# A nanobody against a Desulfobulbaceae histidine kinase

The target is a histidine kinase from Desulfobulbaceae, possibly just one domain of it. The binder is a 115-residue nanobody. All structures and effects here are computed, with each outcome resting on how a structure prediction model scores the interface.

Target sequence: MKDLQWNREFALEQAGEDEELLAELLELLISASGADLARIKQGYQEQDAGKMADAAHSIKGAAASLGIEEFRQTASALEQAGRSGDLAGAFALLPALEDIISQLADLK

Starting nanobody: EVQLVESGGGLVQAGESLRLSCAASGSLFNVLAMGWYRQPPGKQREGVAAISPRGRTSYAESVKGRFAISKANAKNTVYLQMNSLRPEDTAVYYCKVDLTGSSYWGQGTQVTVSS

The predicted pose of the binder on its target:
């Protein structure tokens, strides 16, 4: 299985070279991303592509700030599908997003 | 540029199985998802199954337990095993690959399930 790549040097710089703060920010990313994933799934159940896009947008921003490029790219693709009303396309990206979220704890 | 070629469609009886293949060629960098869609007669295209680069799968509720998506990375090929086929599975089946910034579709392969 392909390992999740992390630009840790970038993320540490964003945390002011504070290792404890970086660990806290990663924990927040994990919990917030889990909540956003649930919101995306709820949006699909409700046939609400905009809700899916909004939650994906939040993930995209958090992933960018912590230097996790695959996470940002996957969230961006899901956001774009949701903005265009493509519910099936947004749904198809859910497994990729779930995989990445499940691996975030391994970055520690 | 990526090209996708589907194969394996055909006419079968209800209850039988088919396996669809989708061979990808070209530059397959930064793949985000691979999946199968279908367009039933007179209806809009709908998602059937998707697989992540790491192998996590998802399915439309109507096909769960009967269809299985898989991939062979060494061959750049994604498969859809369709078991216990029903007349309502009749559709043109398309494979799709999502890359960073772009998506590619196959030409489609017809699956017809008769009672």
């Amino acid at each position: 299985m392909k390992d999740l790549q992390w630009n840790r040097e970038f993320a540490l710089e964003q945390a002011g070279e504070d290792e404890e703060l970086l660990a806290e920010l990663l924990e927040l990313l994990i919990s917030a991303s889990g909540a956003d994933l649930a919101r995306i799934k709820q949006g699909y159940q409700e046939q609400d592509a905009g809700k899916m896009a909004d939650a994906a947008h939040s993930i995209k921003g958090a992933a960018a700030s912590l230097g996790i490029e695959e996470f940002r790219q996957t969230a961006s693709a899901l956001e774009q599908a949701g903005r265009s009303g493509d519910l099936a396309g947004a749904f198809a990206l859910l497994p990729a997003l779930e995989d990445i979220i499940s691996q975030l704890a391994d970055l520690k | 540029e990526v090209q996708l070629v589907e194969s394996g469609g055909g006419l079968v009886q209800a209850g039988e199985s088919l396996r669809l293949s989708c061979a990808a060629s070209g530059s397959l960098f930064n793949v985000l998802a691979m999946g199968w869609y279908r367009q039933p007669p007179g209806k809009q295209r709908e998602g059937v199954a998707a697989i992540s680069p790491r192998g996590r799968t998802s399915y439309a509720e109507s096909v769960k337990g009967r269809f299985a998506i898989s991939k062979a990375n060494a061959k750049n090929t994604v498969y859809l095993q369709m078991n216990s086929l029903r007349p309502e599975d009749t559709a043109v089946y398309y494979c799709k690959v999502d890359l960073t910034g772009s998506s590619y579709w196959g030409q489609g392969t017809q699956v017809t399930v008769s009672s």

The site is mostly helical. It includes the target's Glu70, Gln73 and Thr74, a largely nonpolar stretch from Ala88 to Ala96, the acidic Glu98 and Asp99, and the N-terminus. Numbering is sequential along each chain and follows no antibody scheme.

Each candidate changes the reference, the best nanobody so far, which is initially the starting design.

## CDR2 and the helix around target Asp99

What do R56V and S102G do together? Binder Arg56, in CDR2, touches target Pro95 and Glu98 and forms a salt bridge with Asp99. Binder Ser102, in CDR3, has no steady contact.

Prediction: Computed binding goes down sharply. Val56 keeps contact with target Pro95 and Asp99 but cannot pair charges, a likely cost even though binder Arg54 now bridges to Asp99. Binder Thr100 also loses its hydrogen bond to target Gln73.

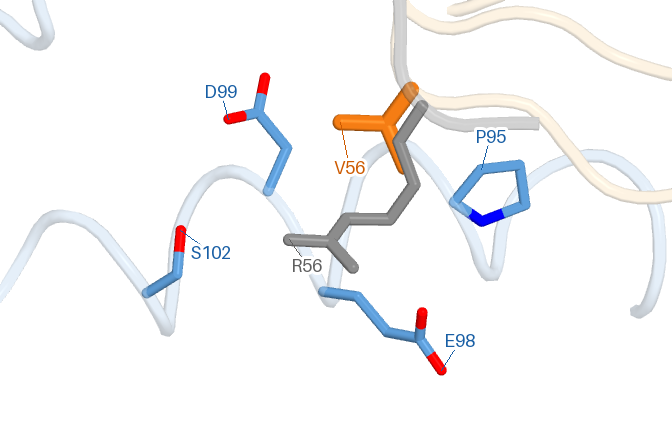
R56V beside target Pro95, Glu98 and Asp99, with the old side chain gray, the new one orange and target residues blue. The close-ups each come from a single predicted structure, whose polar contacts are dashed; only those that persist from model to model count as bonds in the text.

What if R56V comes with G55D, at a CDR2 glycine that grazes target Asp99?

Prediction: The candidate is inferior by the score. Asp55 finds no steady partner, and binder Ser52 loses its hydrogen bond to target Asp99. The pair makes the loop more negative, which may suit this acidic patch poorly.

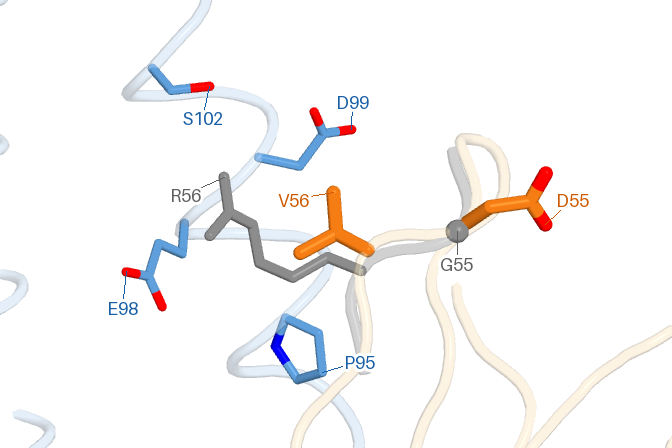
R56V and G55D with target Pro95, Glu98 and Asp99.

How do S52T and D98N fare? Binder Ser52, in CDR2, rests on target Pro95 and Ala96 and hydrogen-bonds to Asp99. Binder Asp98, in CDR3, only brushes target Leu93.

Prediction: Predicted affinity decreases greatly, and the model cannot place the nanobody reliably. Threonine's extra methyl group may crowd the helix, but either change could be responsible.

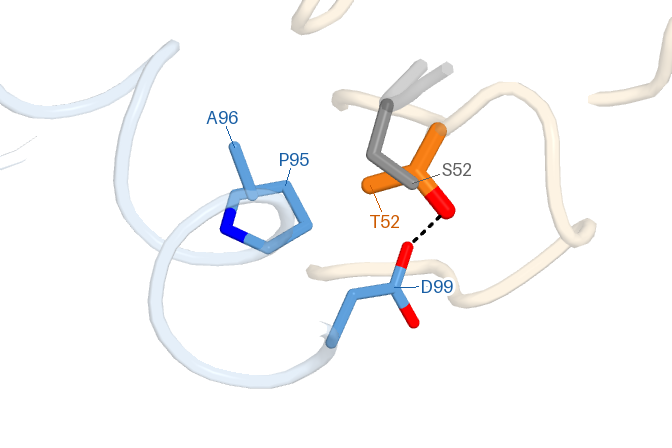
S52T with target Pro95, Ala96 and Asp99.

What follows from S52N with R54G? Binder Arg54, two places along from that serine, touches target Met1, Asp99 and Gln103, hydrogen-bonds to the Lys2 backbone and forms a salt bridge with Glu70.

Prediction: This candidate is predicted to bind far worse, with no dependable pose. Glycine cannot replace arginine's reach or charge, and asparagine may fit poorly, though the effects cannot be separated.

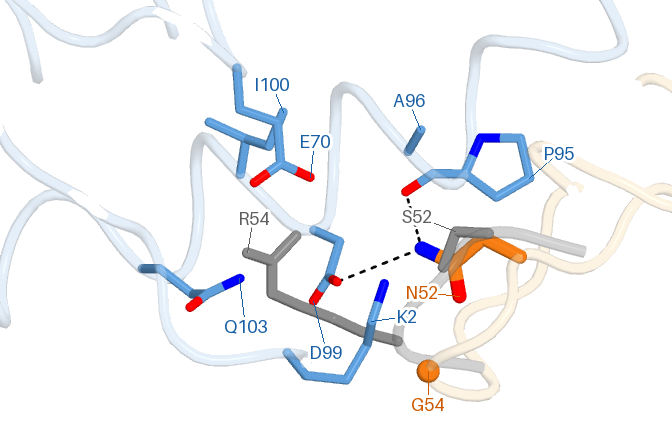
R54G and S52N with target Lys2, Glu70, Asp99 and Gln103.

How does the loop respond to G55R and R56K, replacing the glycine near target Asp99 and the arginine paired with it?

Prediction: Computed binding goes down steeply. Arg55 has no steady contact. Lys56 touches target Pro95, Glu98 and Asp99 without a salt bridge, although binder Arg54 gains one to Asp99. Extra positive charge alone seems insufficient.

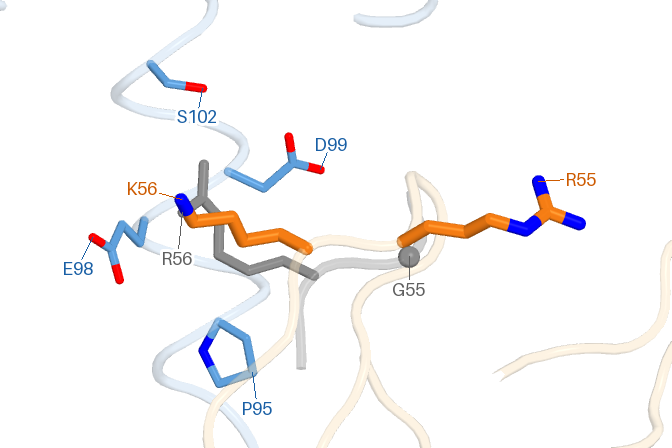
R56K and G55R with target Pro95, Glu98 and Asp99.

What does R56V do alone, replacing the arginine that lies across target Pro95, Glu98 and Asp99?

Prediction: The change is expected to reduce affinity greatly. Val56 still touches target Pro95 and Asp99, and binder Arg54 takes up a salt bridge to Asp99. In this reference, that apparently cannot make up for Arg56's charge and reach.

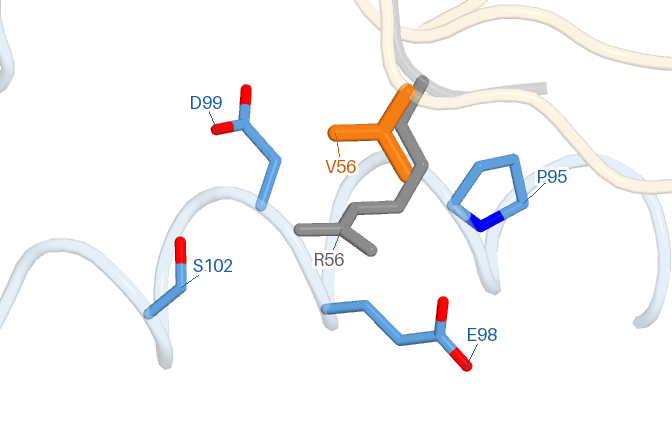
R56V with target Pro95, Glu98 and Asp99.

What about A50F with S52E? Binder Ala50, in CDR2, sits against target Ala92, while binder Ser52 hydrogen-bonds to target Asp99.

Prediction: The pair is far inferior by the score and yields no trustworthy pose. Both side chains grow where space looks limited, and glutamate would bring negative charge toward target Asp99.

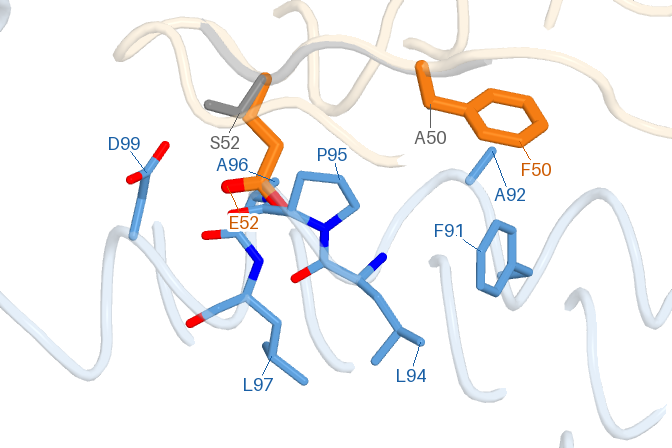
S52E and A50F overlaid on the reference pose, with target Ala92, Pro95, Ala96 and Asp99.

How do S52L and Y59L compare with the reference? The serine lies on target Pro95 and Ala96, while binder Tyr59, also in CDR2, skims target Phe91.

Prediction: Predicted affinity decreases sharply, and the binding position becomes uncertain. Leu52 would add bulk and remove the hydroxyl that bonds to target Asp99, though Y59L may contribute.

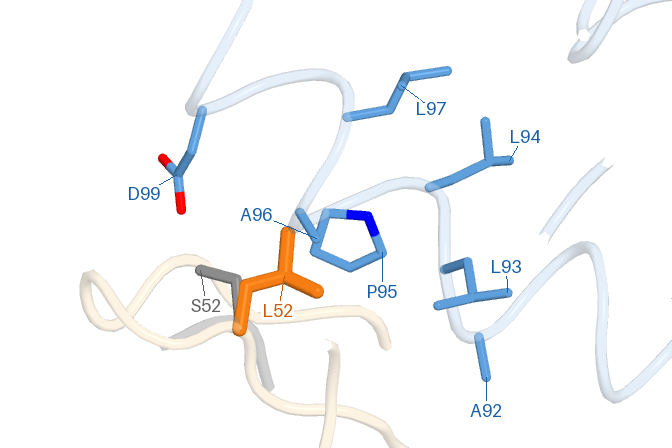
S52L overlaid on the reference pose, with target Pro95, Ala96 and Asp99.

## Target Gln73 and the acidic patch

What is the effect of T100A? Binder Thr100, in CDR3, touches target Gln73 and hydrogen-bonds to it.

Prediction: The candidate is predicted to bind better, and T100A is carried forward. Ala100 keeps the contact without the hydrogen bond. The contacts do not explain the gain, but a bond that competes with water may be worth little.

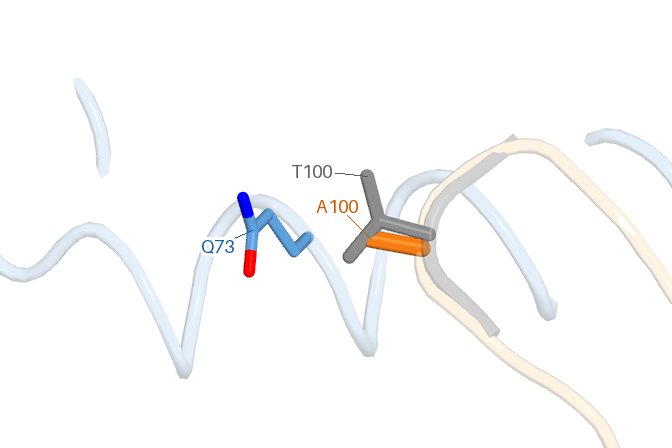
T100A with target Gln73.

What does S52Y do on its own, at the serine that meets target Pro95, Ala96 and Asp99?

Prediction: Computed binding goes down drastically, leaving no credible pose. Here the loss belongs to position 52 alone. Tyrosine retains a hydroxyl, but its ring is probably too large for the space.

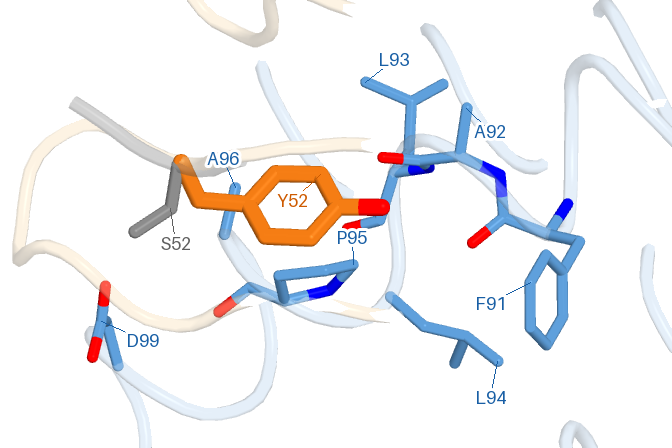
S52Y overlaid on the reference pose, with target Pro95, Ala96 and Asp99.

What results from G55D with A100N? Binder Gly55 lies at the edge of target Asp99, and binder Ala100 against target Gln73.

Prediction: Predicted affinity decreases. Asn100 still touches target Gln73, while Asp55 has no steady contact. Binder Arg56 loses the salt bridges it makes in this reference to target Glu98 and Asp99. That may account for the decline, although binder Arg54 gains one to Asp99.

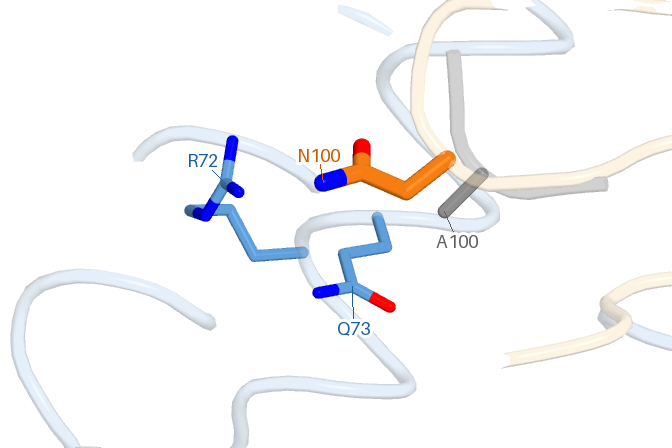
A100N with target Arg72 and Gln73.

How does R56V fare with S58E? Binder Arg56 pairs with target Glu98 and Asp99, and binder Ser58, in CDR2, touches target Phe91 and Pro95.

Prediction: The candidate is predicted to bind worse. Glu58 keeps the serine's contacts but sits near target Glu98. Repulsion and the lost salt bridges probably outweigh new contacts from the binder's framework residue Tyr37 to target Ala88 and Ala92.

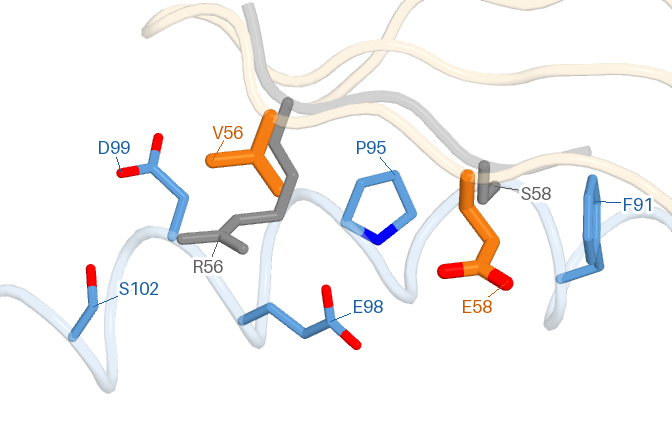
R56V and S58E with target Phe91, Pro95, Glu98 and Asp99.

What do L32S and R56H bring? Binder Leu32, in CDR1, leans on target Gln73, while binder Arg56 bridges to target Glu98 and Asp99.

Prediction: These changes are expected to reduce affinity severely, and no reliable pose emerges. Serine offers less packing surface and histidine is mostly uncharged, so two parts of the interface may weaken at once.

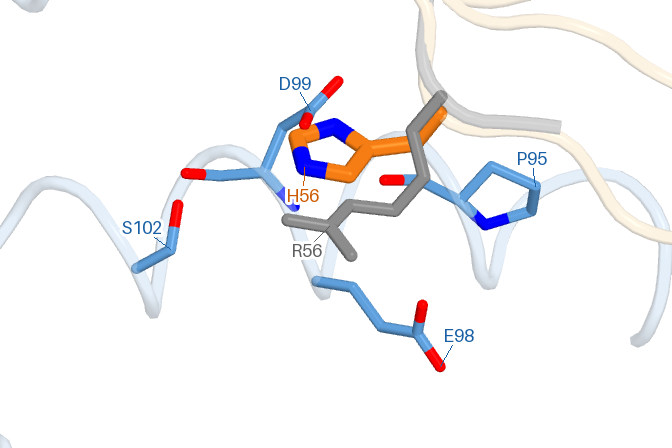
R56H overlaid on the reference pose, with target Pro95, Glu98 and Asp99.

## The nonpolar stretch around target Leu93 and its edges

What happens when R56V accompanies D98F? Binder Arg56 holds its salt bridges to target Glu98 and Asp99, and binder Asp98 now lies against target Leu93.

Prediction: Computed binding goes up, and both changes enter the reference. Val56 touches only target Asp99, while Phe98 covers target Ala92 and Leu93. Binder Ala33 reaches target Ala92, and binder Tyr37 gains contact with target Phe91 and a hydrogen bond to the Gly89 backbone.

Because R56V alone scores poorly in the starting design, the likely source of the gain is an aromatic ring replacing a charge against a nonpolar surface. D98F is not tested alone, however.

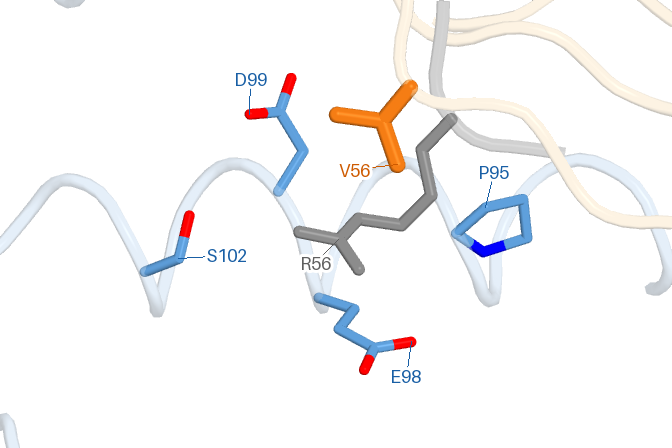
R56V with target Pro95, Glu98 and Asp99.

What comes of Y59W with F98H? Binder Tyr59 grazes target Phe91, and binder Phe98 lies on target Ala92 and Leu93.

Prediction: The candidate is far inferior by the score. Trp59 remains peripheral, while His98 touches target Gly89 and Leu93 but leaves Ala92. Binder Ala33 and Tyr37 lose the contacts they just gained. The more polar histidine is the likelier cause, though it is not isolated.

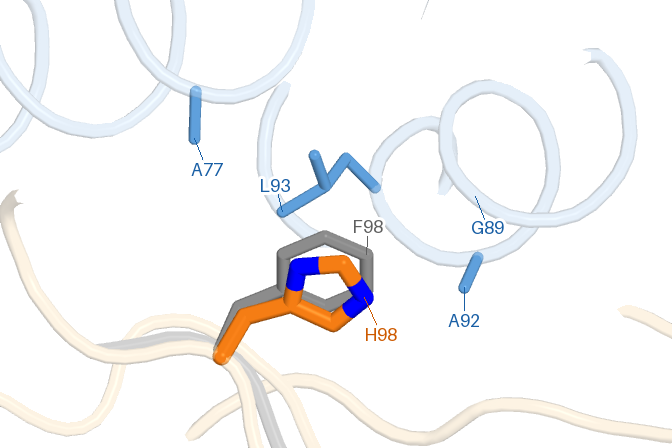
F98H with target Gly89, Ala92 and Leu93.

What does N30G do, at a CDR1 asparagine that only brushes target Gln73?

Prediction: Predicted affinity is about the same, and the reference keeps Asn30. Gly30 has no steady contact, suggesting that this side chain contributes little here.

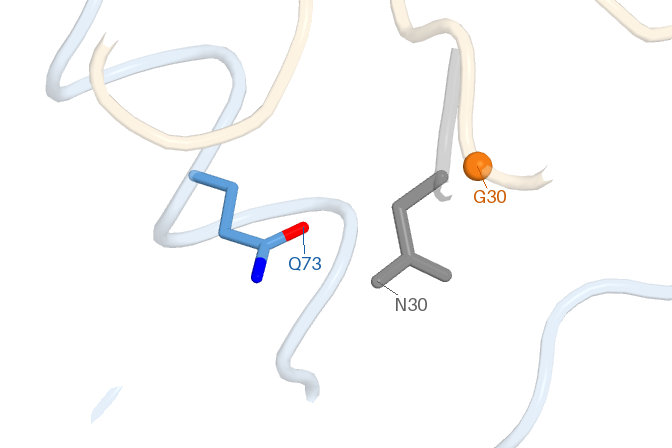
N30G with target Gln73.

How do S58R and L99K perform? Binder Ser58 now touches only target Pro95, and binder Leu99, in CDR3, has no steady partner.

Prediction: The candidate is superior by the score, and both changes are kept. Arg58 extends over target Phe91, Leu94 and Pro95, and binder Arg54 adds a backbone hydrogen bond to target Asp99. The broader packing may outweigh Arg58's closeness to the positive target Lys41. Lys99 makes no steady contact, but an indirect contribution remains possible.

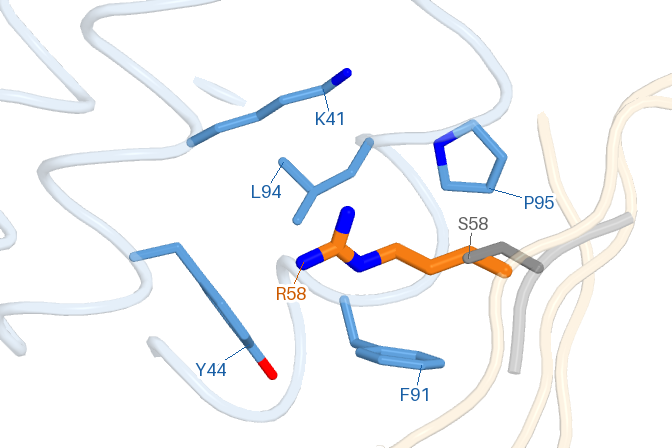
S58R with target Lys41, Phe91, Leu94 and Pro95.

What about S52D with Y59L? Binder Ser52 touches and hydrogen-bonds to target Asp99, while binder Tyr59 stays at the margin of target Phe91.

Prediction: This candidate is predicted to bind much worse, and its pose is unresolved. Asp52 would set one carboxylate against another, a plausible cause, although Y59L comes with it.

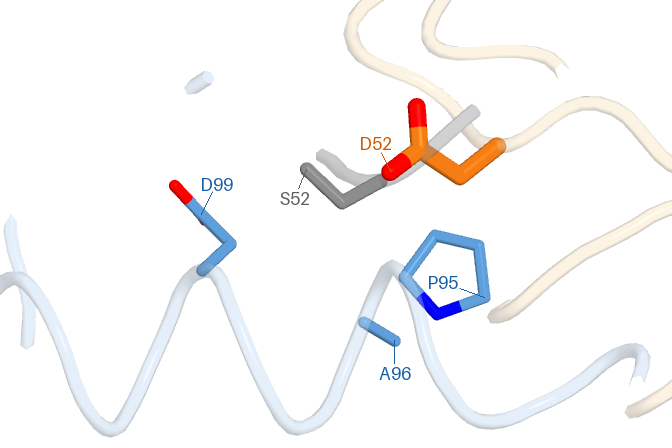
S52D with target Pro95, Ala96 and Asp99.

What does Y59I do alone, given the tyrosine's light contact with target Phe91?

Prediction: Computed binding is essentially unchanged, and Tyr59 stays. Ile59 likewise skims target Phe91, and binder Lys96 loses a salt bridge to target Asp86 at no evident cost. This tolerance points toward position 52 as the problem in the Y59L pairs.

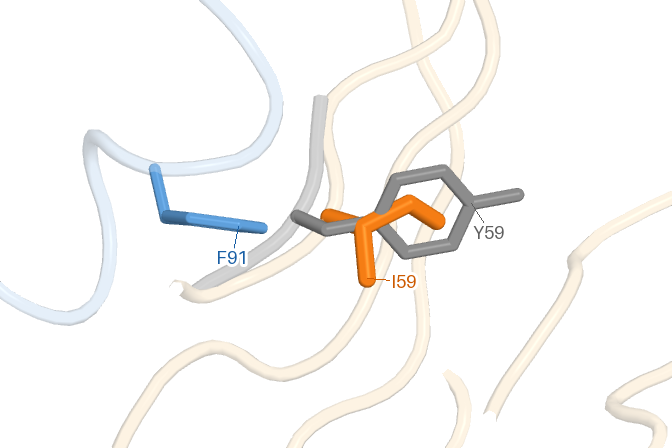
Y59I with target Phe91.

## What this target wants from a binder

The best design carries R56V, S58R, D98F, L99K and T100A. It is predicted to bind far better than the starting nanobody, and its modelled interface is confident.

Final nanobody: EVQLVESGGGLVQAGESLRLSCAASGSLFNVLAMGWYRQPPGKQREGVAAISPRGVTRYAESVKGRFAISKANAKNTVYLQMNSLRPEDTAVYYCKVFKAGSSYWGQGTQVTVSS

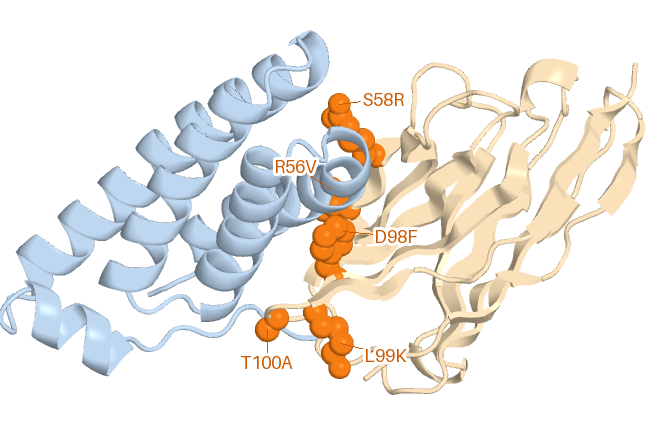
The whole final complex, with the target pale blue, the binder pale orange and side chains that differ from the start as orange spheres.

The predictions favor covering the target's nonpolar stretch from Ala88 to Pro95. Binder Phe98 supplies a hydrophobic ring over target Ala92 and Leu93, supported by binder Ala33, Tyr37 and Ala50. Binder Arg58 lays a long side chain across target Phe91, Leu94 and Pro95.

At target Asp99, they favor a small hydrogen-bonding serine at binder position 52, where every candidate with a replacement loses its pose. Binder Arg54 links target Glu70, Asp99 and the N-terminus. Binder position 56 prefers arginine in the starting design, and valine comes out ahead only alongside Phe98. Against target Gln73, the predictions favor alanine over threonine at binder position 100, with binder Leu32 retained. Binder positions 30 and 59 appear more forgiving.

They argue against bulk at binder position 52, added acidic residues in CDR2 and polar replacements for binder Phe98, although much of that evidence comes from paired changes.